Substitutions in a minibinder against a Clostridia bacterium NTPase

Target, an NTPase from Clostridia bacterium: MKVLLTGEIQVGKTTIINRLLEELQLTPSGFRTLRQIIAGKQVGFVMKDLTGIVPADCHPLYIAKGGAQGYWEPVIDTFEDWGVKILQESLASPKDLILMDELGHFESTAFTFQQKVQECLSSPIPVLGVIKQRSTPFLDHIRSRDDVHIITITRNNRNEQYAKIKAYLQANYKRTDLRQ

Starting binder: NEYDDDDDVYKKFVKAVADELYEKYLKGKLSKELFKEFLEKFPSVAYYVRFFLERDKDFLEEFVKYLKTKDFDKTKKFILKYASKKYGMPYAQ

Co-folded model of the target and the binder:
């Protein structure tokens, strides 16, 4: 199972994912992307580790910071160092699924991280995530994979798509719930 | 949750990157207008163009040659092929 949600901003893709994880009691590995806000001002974006390998006292894992010219500057080293390690840990010590929320353009030259993403998609471990609609060579390659289901979420189809994804996951994870 | 304003921020990034790259690497070798027009058409490759220009003199020579043909699709394909061959990225066959 490899499912990536896409769609316009504000259609609730992350909300769908969070609801699925909670209702099905699934524990993810992988990562999330969060806004970093200091003193009420967004100063960048950070990667949130879901594997637990990042030390609690580690500096924020910026993947983009505010540039002097009013744009977000990607921090490629974060993807290439901790991003790779997080995905490697997700493969080596599997949880219920690998979460990739989200895949975007900041990692465009993080070539080792991109290879690790492709490795996760080729693994037997379920993947759930968000992929931005923007065209980049990396994102277009992922969308071209026959084994990845790209689901476009709209305001009109949100409930229908949620029900379909939930049913698909329930069928897969009910067989494994006997471990708990 | 959607957590960035991707369209506006992305345009600003491309605009800023084009000016800086031109002044550092392309002045005297290429029309500034031609270079900016290319990046505006294919903004996603701006990250690759910056990455390669900063690190690889061979890329610079070939990129100028391709872009002077004014074939933006061919120039984009060159950039992707360069990334694949030099850095092992499996973008396409």

All structures and binding outcomes here were predicted by computation, and none was checked by experiment.

1. Incorporating D5E and D7A was predicted to leave affinity about the same. The binder's D5, in its N-terminal loop, had only grazed target I9, whereas the longer glutamate lay against target H105 and F106 and formed a salt bridge with target K132. In helix 1, alanine gave up the salt bridge from D7 to target R134, and the binder's E2 also lost its pairing with target K13. The gains and losses may have cancelled, and the starting design remained the template.

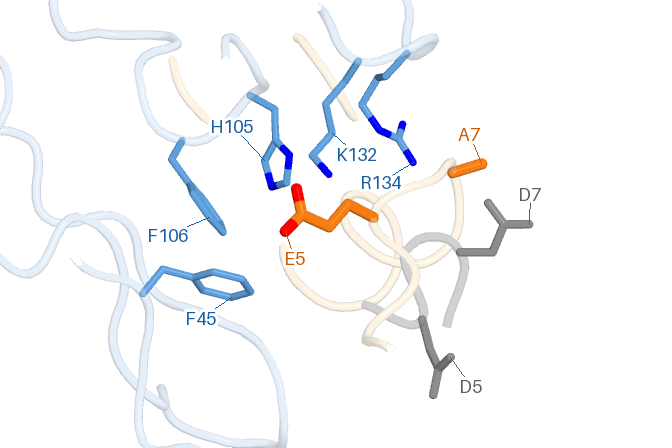
D5E and D7A near target H105, F106, K132 and R134, with the old binder laid onto the new pose, old side chains in gray, new ones in orange and target residues in blue. In every panel, a dashed line is a polar contact in that particular model; the discussion ignores those that don't recur across predictions.

2. The variant with K70G and A92P was computed to be affinity-preserving. Loop position 70 had no lasting contact with the target as either lysine or glycine. Near the binder's C-terminus, proline settled against target D140 and H141, where alanine had held on to nothing, while the binder's D6 lost its salt bridge to target K132. The new packing brought no net advantage, so neither substitution was kept.

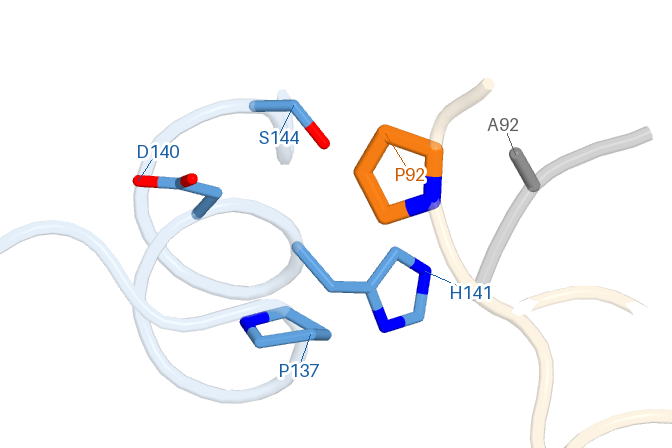
A92P beside target P137, D140, H141 and S144.

3. When it came to Y3S, Y47H, R50Q and Y87F, predicted binding got far worse, and the variant could not be placed reliably on the target. In the template, Y3 had rested on target T33, F45 and E102, and Y87 in helix 5 on target F111. From helix 3, Y47 had hydrogen-bonded to target H105 and R50 had paired with target E73. Shrinking aromatic side chains while removing a complementary charge plausibly cost too much at once, though no single substitution could be blamed. The template stayed.

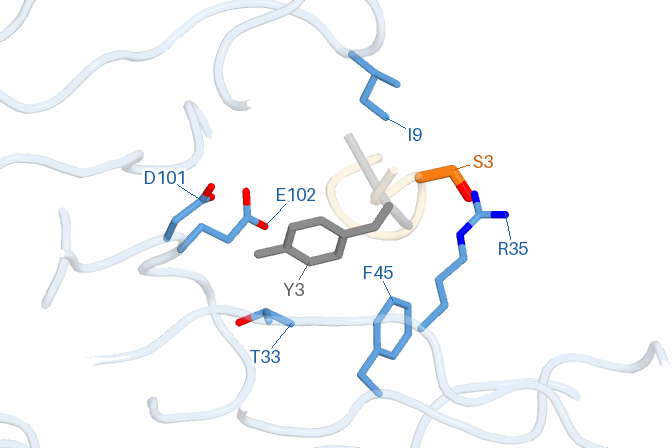
Y3S near target T33, F45 and E102, with the variant laid onto the earlier design's pose.

4. E2K with Y48W left the design a weaker binder in the prediction. Y48 in helix 3 had fitted among target S108, T109, F111 and P137 and hydrogen-bonded to the S108 backbone. Tryptophan, bulkier and without the hydroxyl, kept only target F111. In the N-terminal loop, lysine lost the glutamate's contacts with target I9, Q10 and K13, as might be expected when a salt bridge becomes a meeting of like charges. Either loss could have mattered, and both substitutions were dropped.

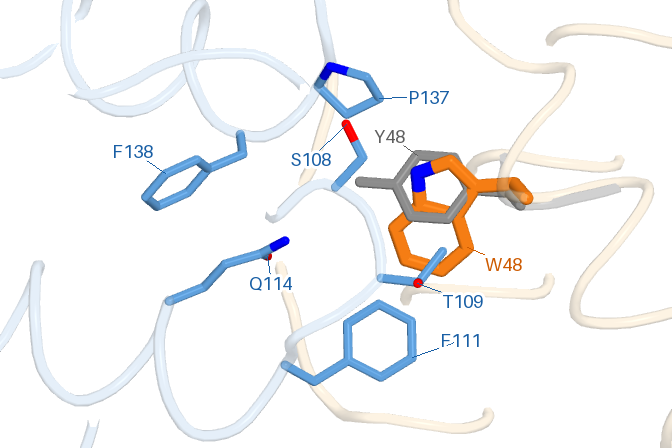
Y48W among target S108, T109, F111 and P137.

5. Incorporating Y25F and A92P was predicted to boost affinity. Position 25 in helix 1 made no steady target contact with either ring, and P92 only brushed target P137 and D140. Elsewhere, the binder's D5 gained a salt bridge to target K132 and a backbone hydrogen bond to target R134, while its E2 and Y3 shed some packing. Proline may have stiffened the tail, but it had brought no gain alongside K70G, so the contacts at the substituted sites did not explain the result. This variant became the template.

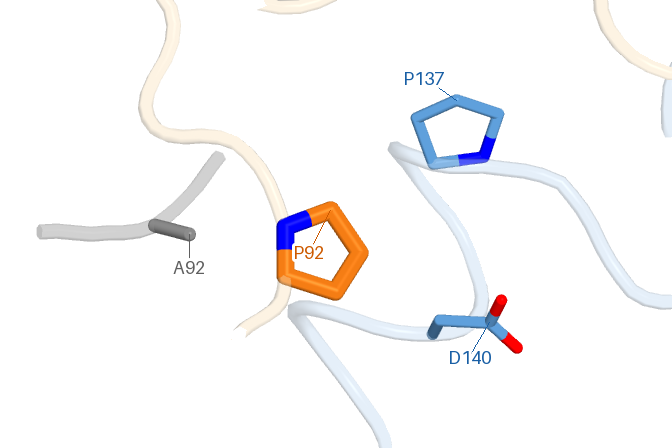
A92P near target P137 and D140, with the old binder laid onto the new pose.

6. The variant carrying Y3L and D4E was modelled as affinity-enhancing. The binder's Y3, which by then leaned on target W72, became a leucine that just reached target Q42. Position 4 stayed acidic and marginal, skimming target I9 and W72. In helix 1, V9 gained packing against target W72, while K12 lost it with target Y71. With so little direct contact from the new side chains, a resettling of the loop seemed the likelier cause. Both substitutions were carried forward.

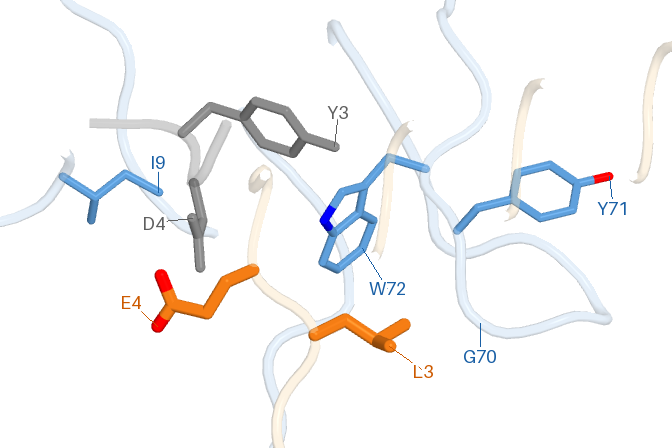
Y3L and D4E near target I9, G70, Y71 and W72, with the old binder laid onto the new pose.

7. As for E4D and L39F, computed binding to the target got worse. The restored aspartate formed a salt bridge with target R35, and position 39 in helix 2 stayed out of the interface. However, the binder's V9 came away from target W72 and its S44 from target S135. The new charge pair may have held the loop at the expense of packing, or the larger phenylalanine may have disturbed the binder's fold. The template kept E4 and L39.

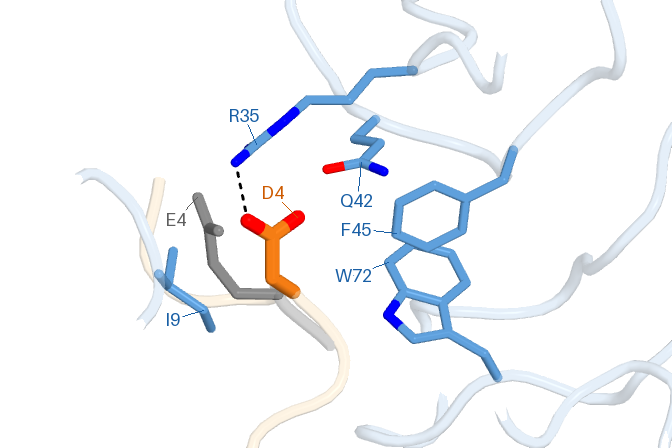
E4D with target I9, R35, Q42, F45 and W72.

8. D7S, Y10W, Y48R and R50K together left a design predicted to be a far weaker binder. No trustworthy pose emerged, so only the old contacts offered clues. D7 had paired with target R134, Y10 had lain against target H105 and R134, Y48 had covered target F111 and P137, and R50 had paired with target E73. A charged arginine was probably a poor match for the nonpolar patch under Y48, but the other substitutions could also have contributed. None was retained.

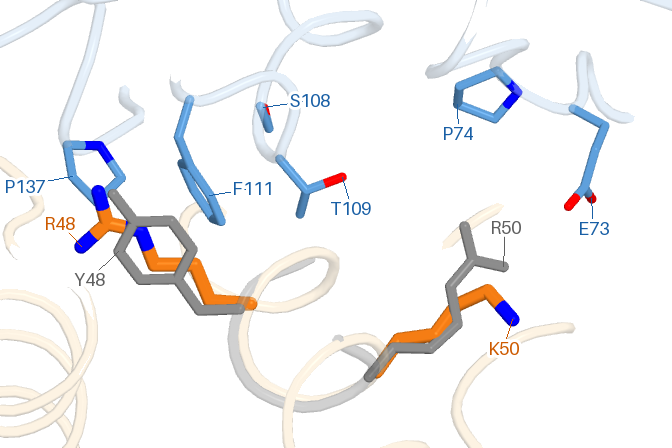
Y48R and R50K with target E73, P74, S108, F111 and P137.

9. Incorporating L3Y, V9S, F42Y and V45M raised the predicted affinity. In helix 3, V45 had hardly reached target P137, and the longer, flexible methionine packed against it. Nearby, the binder's S44 shifted from target S135 to T136, and its Y48 regained the hydrogen bond to the backbone of target S108. The restored Y3 made only glancing contacts, S9 loosened valine's packing on target Y71 and W72, and Y42 had no steady partner. Better seating of helix 3 was a reasonable inference, although V45M was never tested alone. The whole set entered the template.

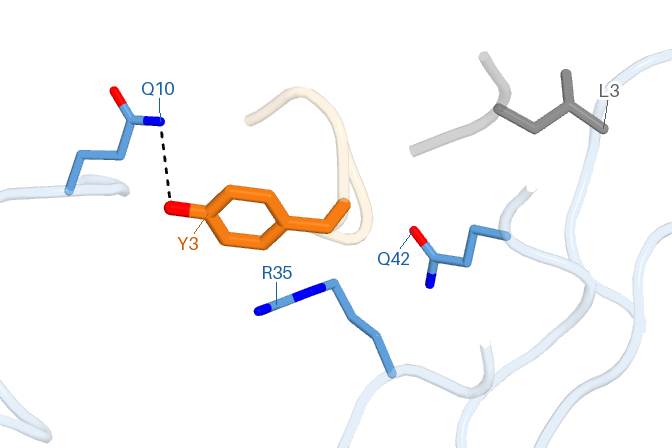
L3Y near target Q10, R35 and Q42, with the old binder laid onto the new pose.

10. The variant with K12R and L39F was classed as affinity-preserving in the prediction. Arginine in helix 1 kept lysine's packing on target G70 and Y71 and added hydrogen bonds to the backbone of target Q69 and G70. Such bonds compete with water at a protein surface, which may be why they brought no benefit. F39 again made no steady target contact, and the binder's F52 lost touch with target F111. The template was unchanged.

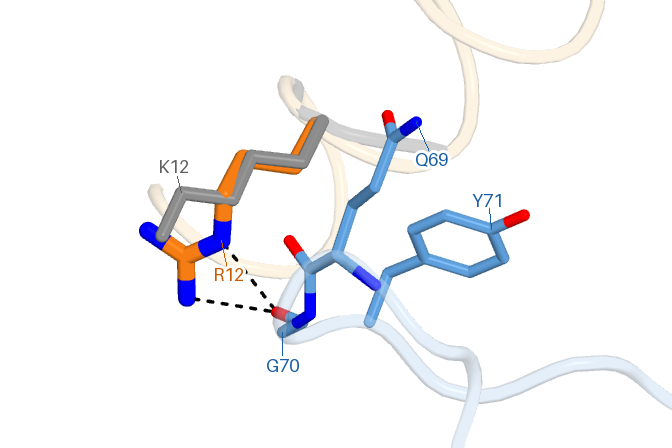
K12R beside target Q69, G70 and Y71.

11. When it came to K12R with F13Y, modelled binding stayed about where it was. R12 again hydrogen-bonded to the backbone of target G70. Its neighbour Y13 preserved phenylalanine's packing on target Y71 and P74 and extended it to target E73, while the binder's P90 slipped off target Q118. The ring apparently did the useful work with or without a hydroxyl, and neither substitution was adopted.

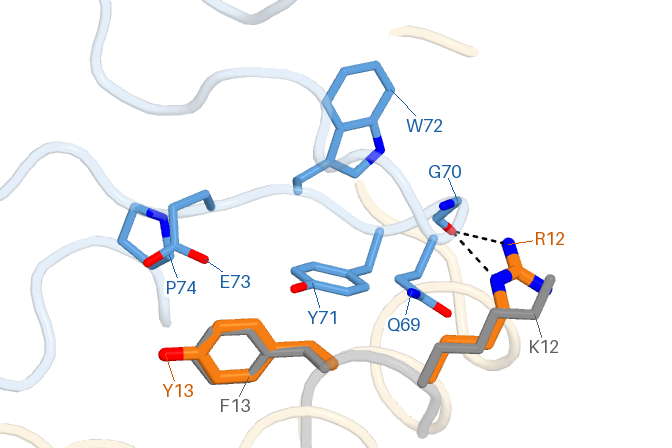
F13Y and K12R along target Q69, G70, Y71, E73 and P74.

12. E2Y and P92E left the design about as good a binder by computation. Position 2 traded a faint contact with target Q10 for faint ones with target R35 and Q42, and E92 lost proline's packing on target H141. Elsewhere, the binder's E4 gained a salt bridge to target R35, while its P90 left target Q114 and Q118. Both ends of the chain seemed able to exchange contacts at little cost. The template stayed as it was.

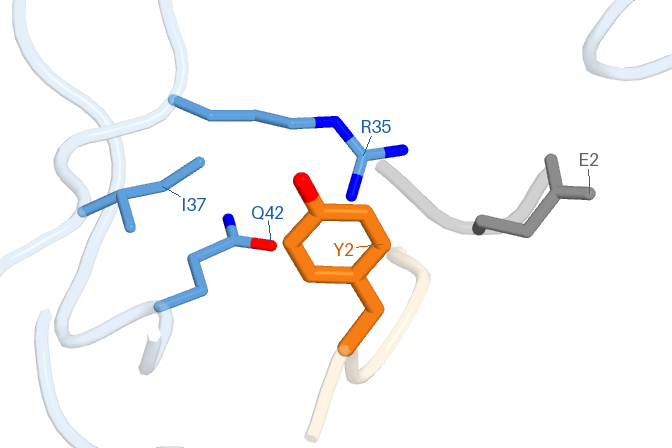
E2Y near target R35, I37 and Q42, with the old binder laid onto the new pose.

13. Incorporating D7P and Y10L was predicted to reduce affinity. Proline in helix 1 removed the salt bridge to target R134, and leucine still touched that arginine but lost tyrosine's contact with target H105. Losing the same bridge had been tolerated when D7A accompanied D5E, so the missing ring or proline's backbone constraint may have made the difference here. The pair was discarded.

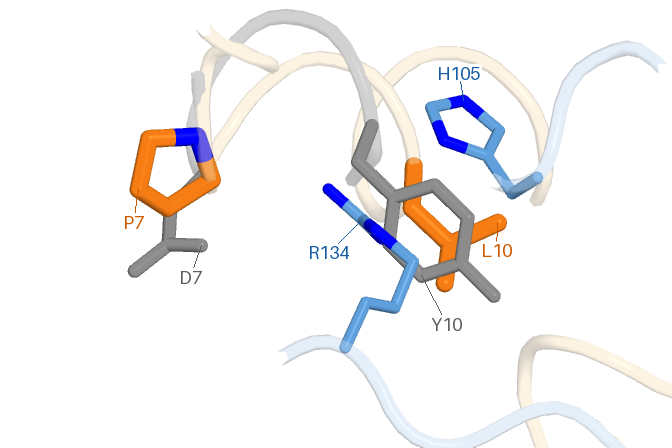
Y10L and D7P facing target H105 and R134.

14. The variant with Y3F and E4I came out as affinity-preserving in the model. Both old loop residues had only skimmed the target. F3 rested on target Q42, while I4 packed against target I9 and made a backbone hydrogen bond to target W72. Meanwhile the binder's F52 lost target F111. Extra contacts from a presumably mobile loop may have been worth little, and the template was retained.

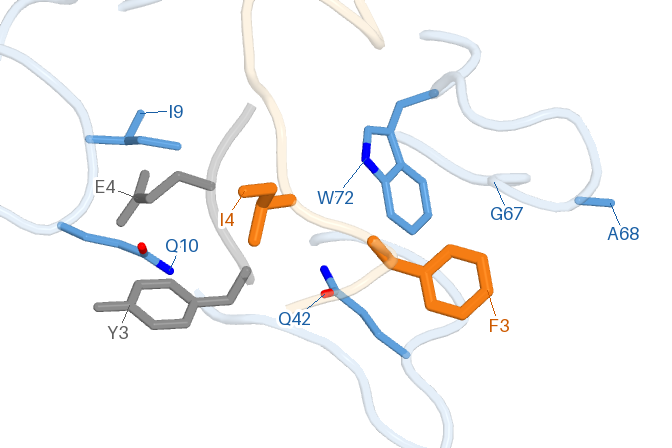
Y3F and E4I near target I9, Q10, Q42 and W72, with the old binder laid onto the new pose.

15. With F13R and R50L, predicted binding got worse. Leucine in helix 3 gave up the salt bridge from R50 to target E73 and found no other partner. R13 took over that pairing from helix 1 while still lying on target Y71 and P74, and the binder's S9 gained a hydrogen bond to the backbone of target W72. The result suggested that it mattered which helix supplied the charge, or that arginine was a poor stand-in for an aromatic ring. Neither substitution was kept.

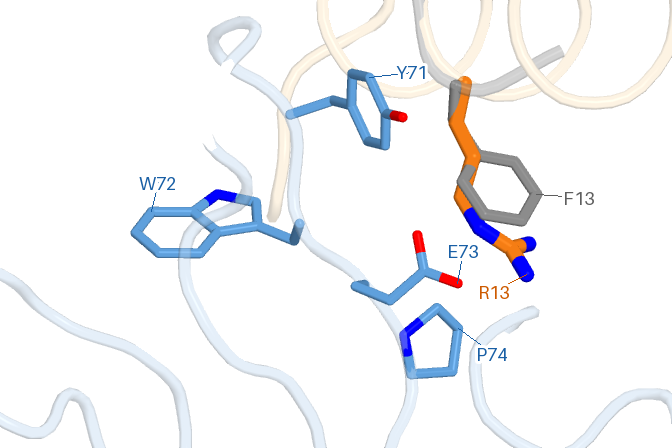
F13R with target Y71, W72, E73 and P74.

The best design overall was variant 9: NEYEDDDDSYKKFVKAVADELYEKFLKGKLSKELFKEFLEKYPSMAYYVRFFLERDKDFLEEFVKYLKTKDFDKTKKFILKYASKKYGMPYPQ

It differed from the start by D4E, V9S, Y25F, F42Y, V45M and A92P, with position 3 back at tyrosine. Its predicted binding was far better than the starting binder's, and its interface was modelled with confidence.

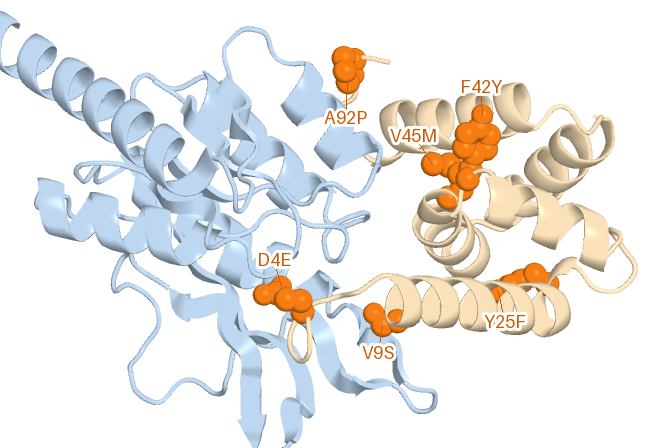
The final complex, with the target in pale blue, the binder in pale orange and the side chains that differ from the start as orange spheres.

Taken together, the predictions favored a largely aromatic face centred on helix 3. The binder's Y47 hydrogen-bonded to target H105, and its Y48 bonded to the backbone of target S108 while covering target F111 and P137. Binder residues F51, F52, Y87 and M89 also gathered around target F111, and binder residues M45, L80 and Y91 around target P137, so both sites appeared to suit sizeable hydrophobic side chains. From helix 1, the favored designs presented aromatic rings at position 10, against target H105 and R134, and at position 13, against target Y71 and P74. They also kept arginine at 50 opposite target E73 and, apparently less critically, aspartate at 7 opposite target R134.

The predictions disfavored every variant that replaced the binder's Y10, Y47, Y48 or R50, although those substitutions always came with others. The chain ends and position 12 were more forgiving, but an added hydrogen bond or salt bridge there did not reliably improve predicted binding, and was best avoided if it came at the expense of existing packing.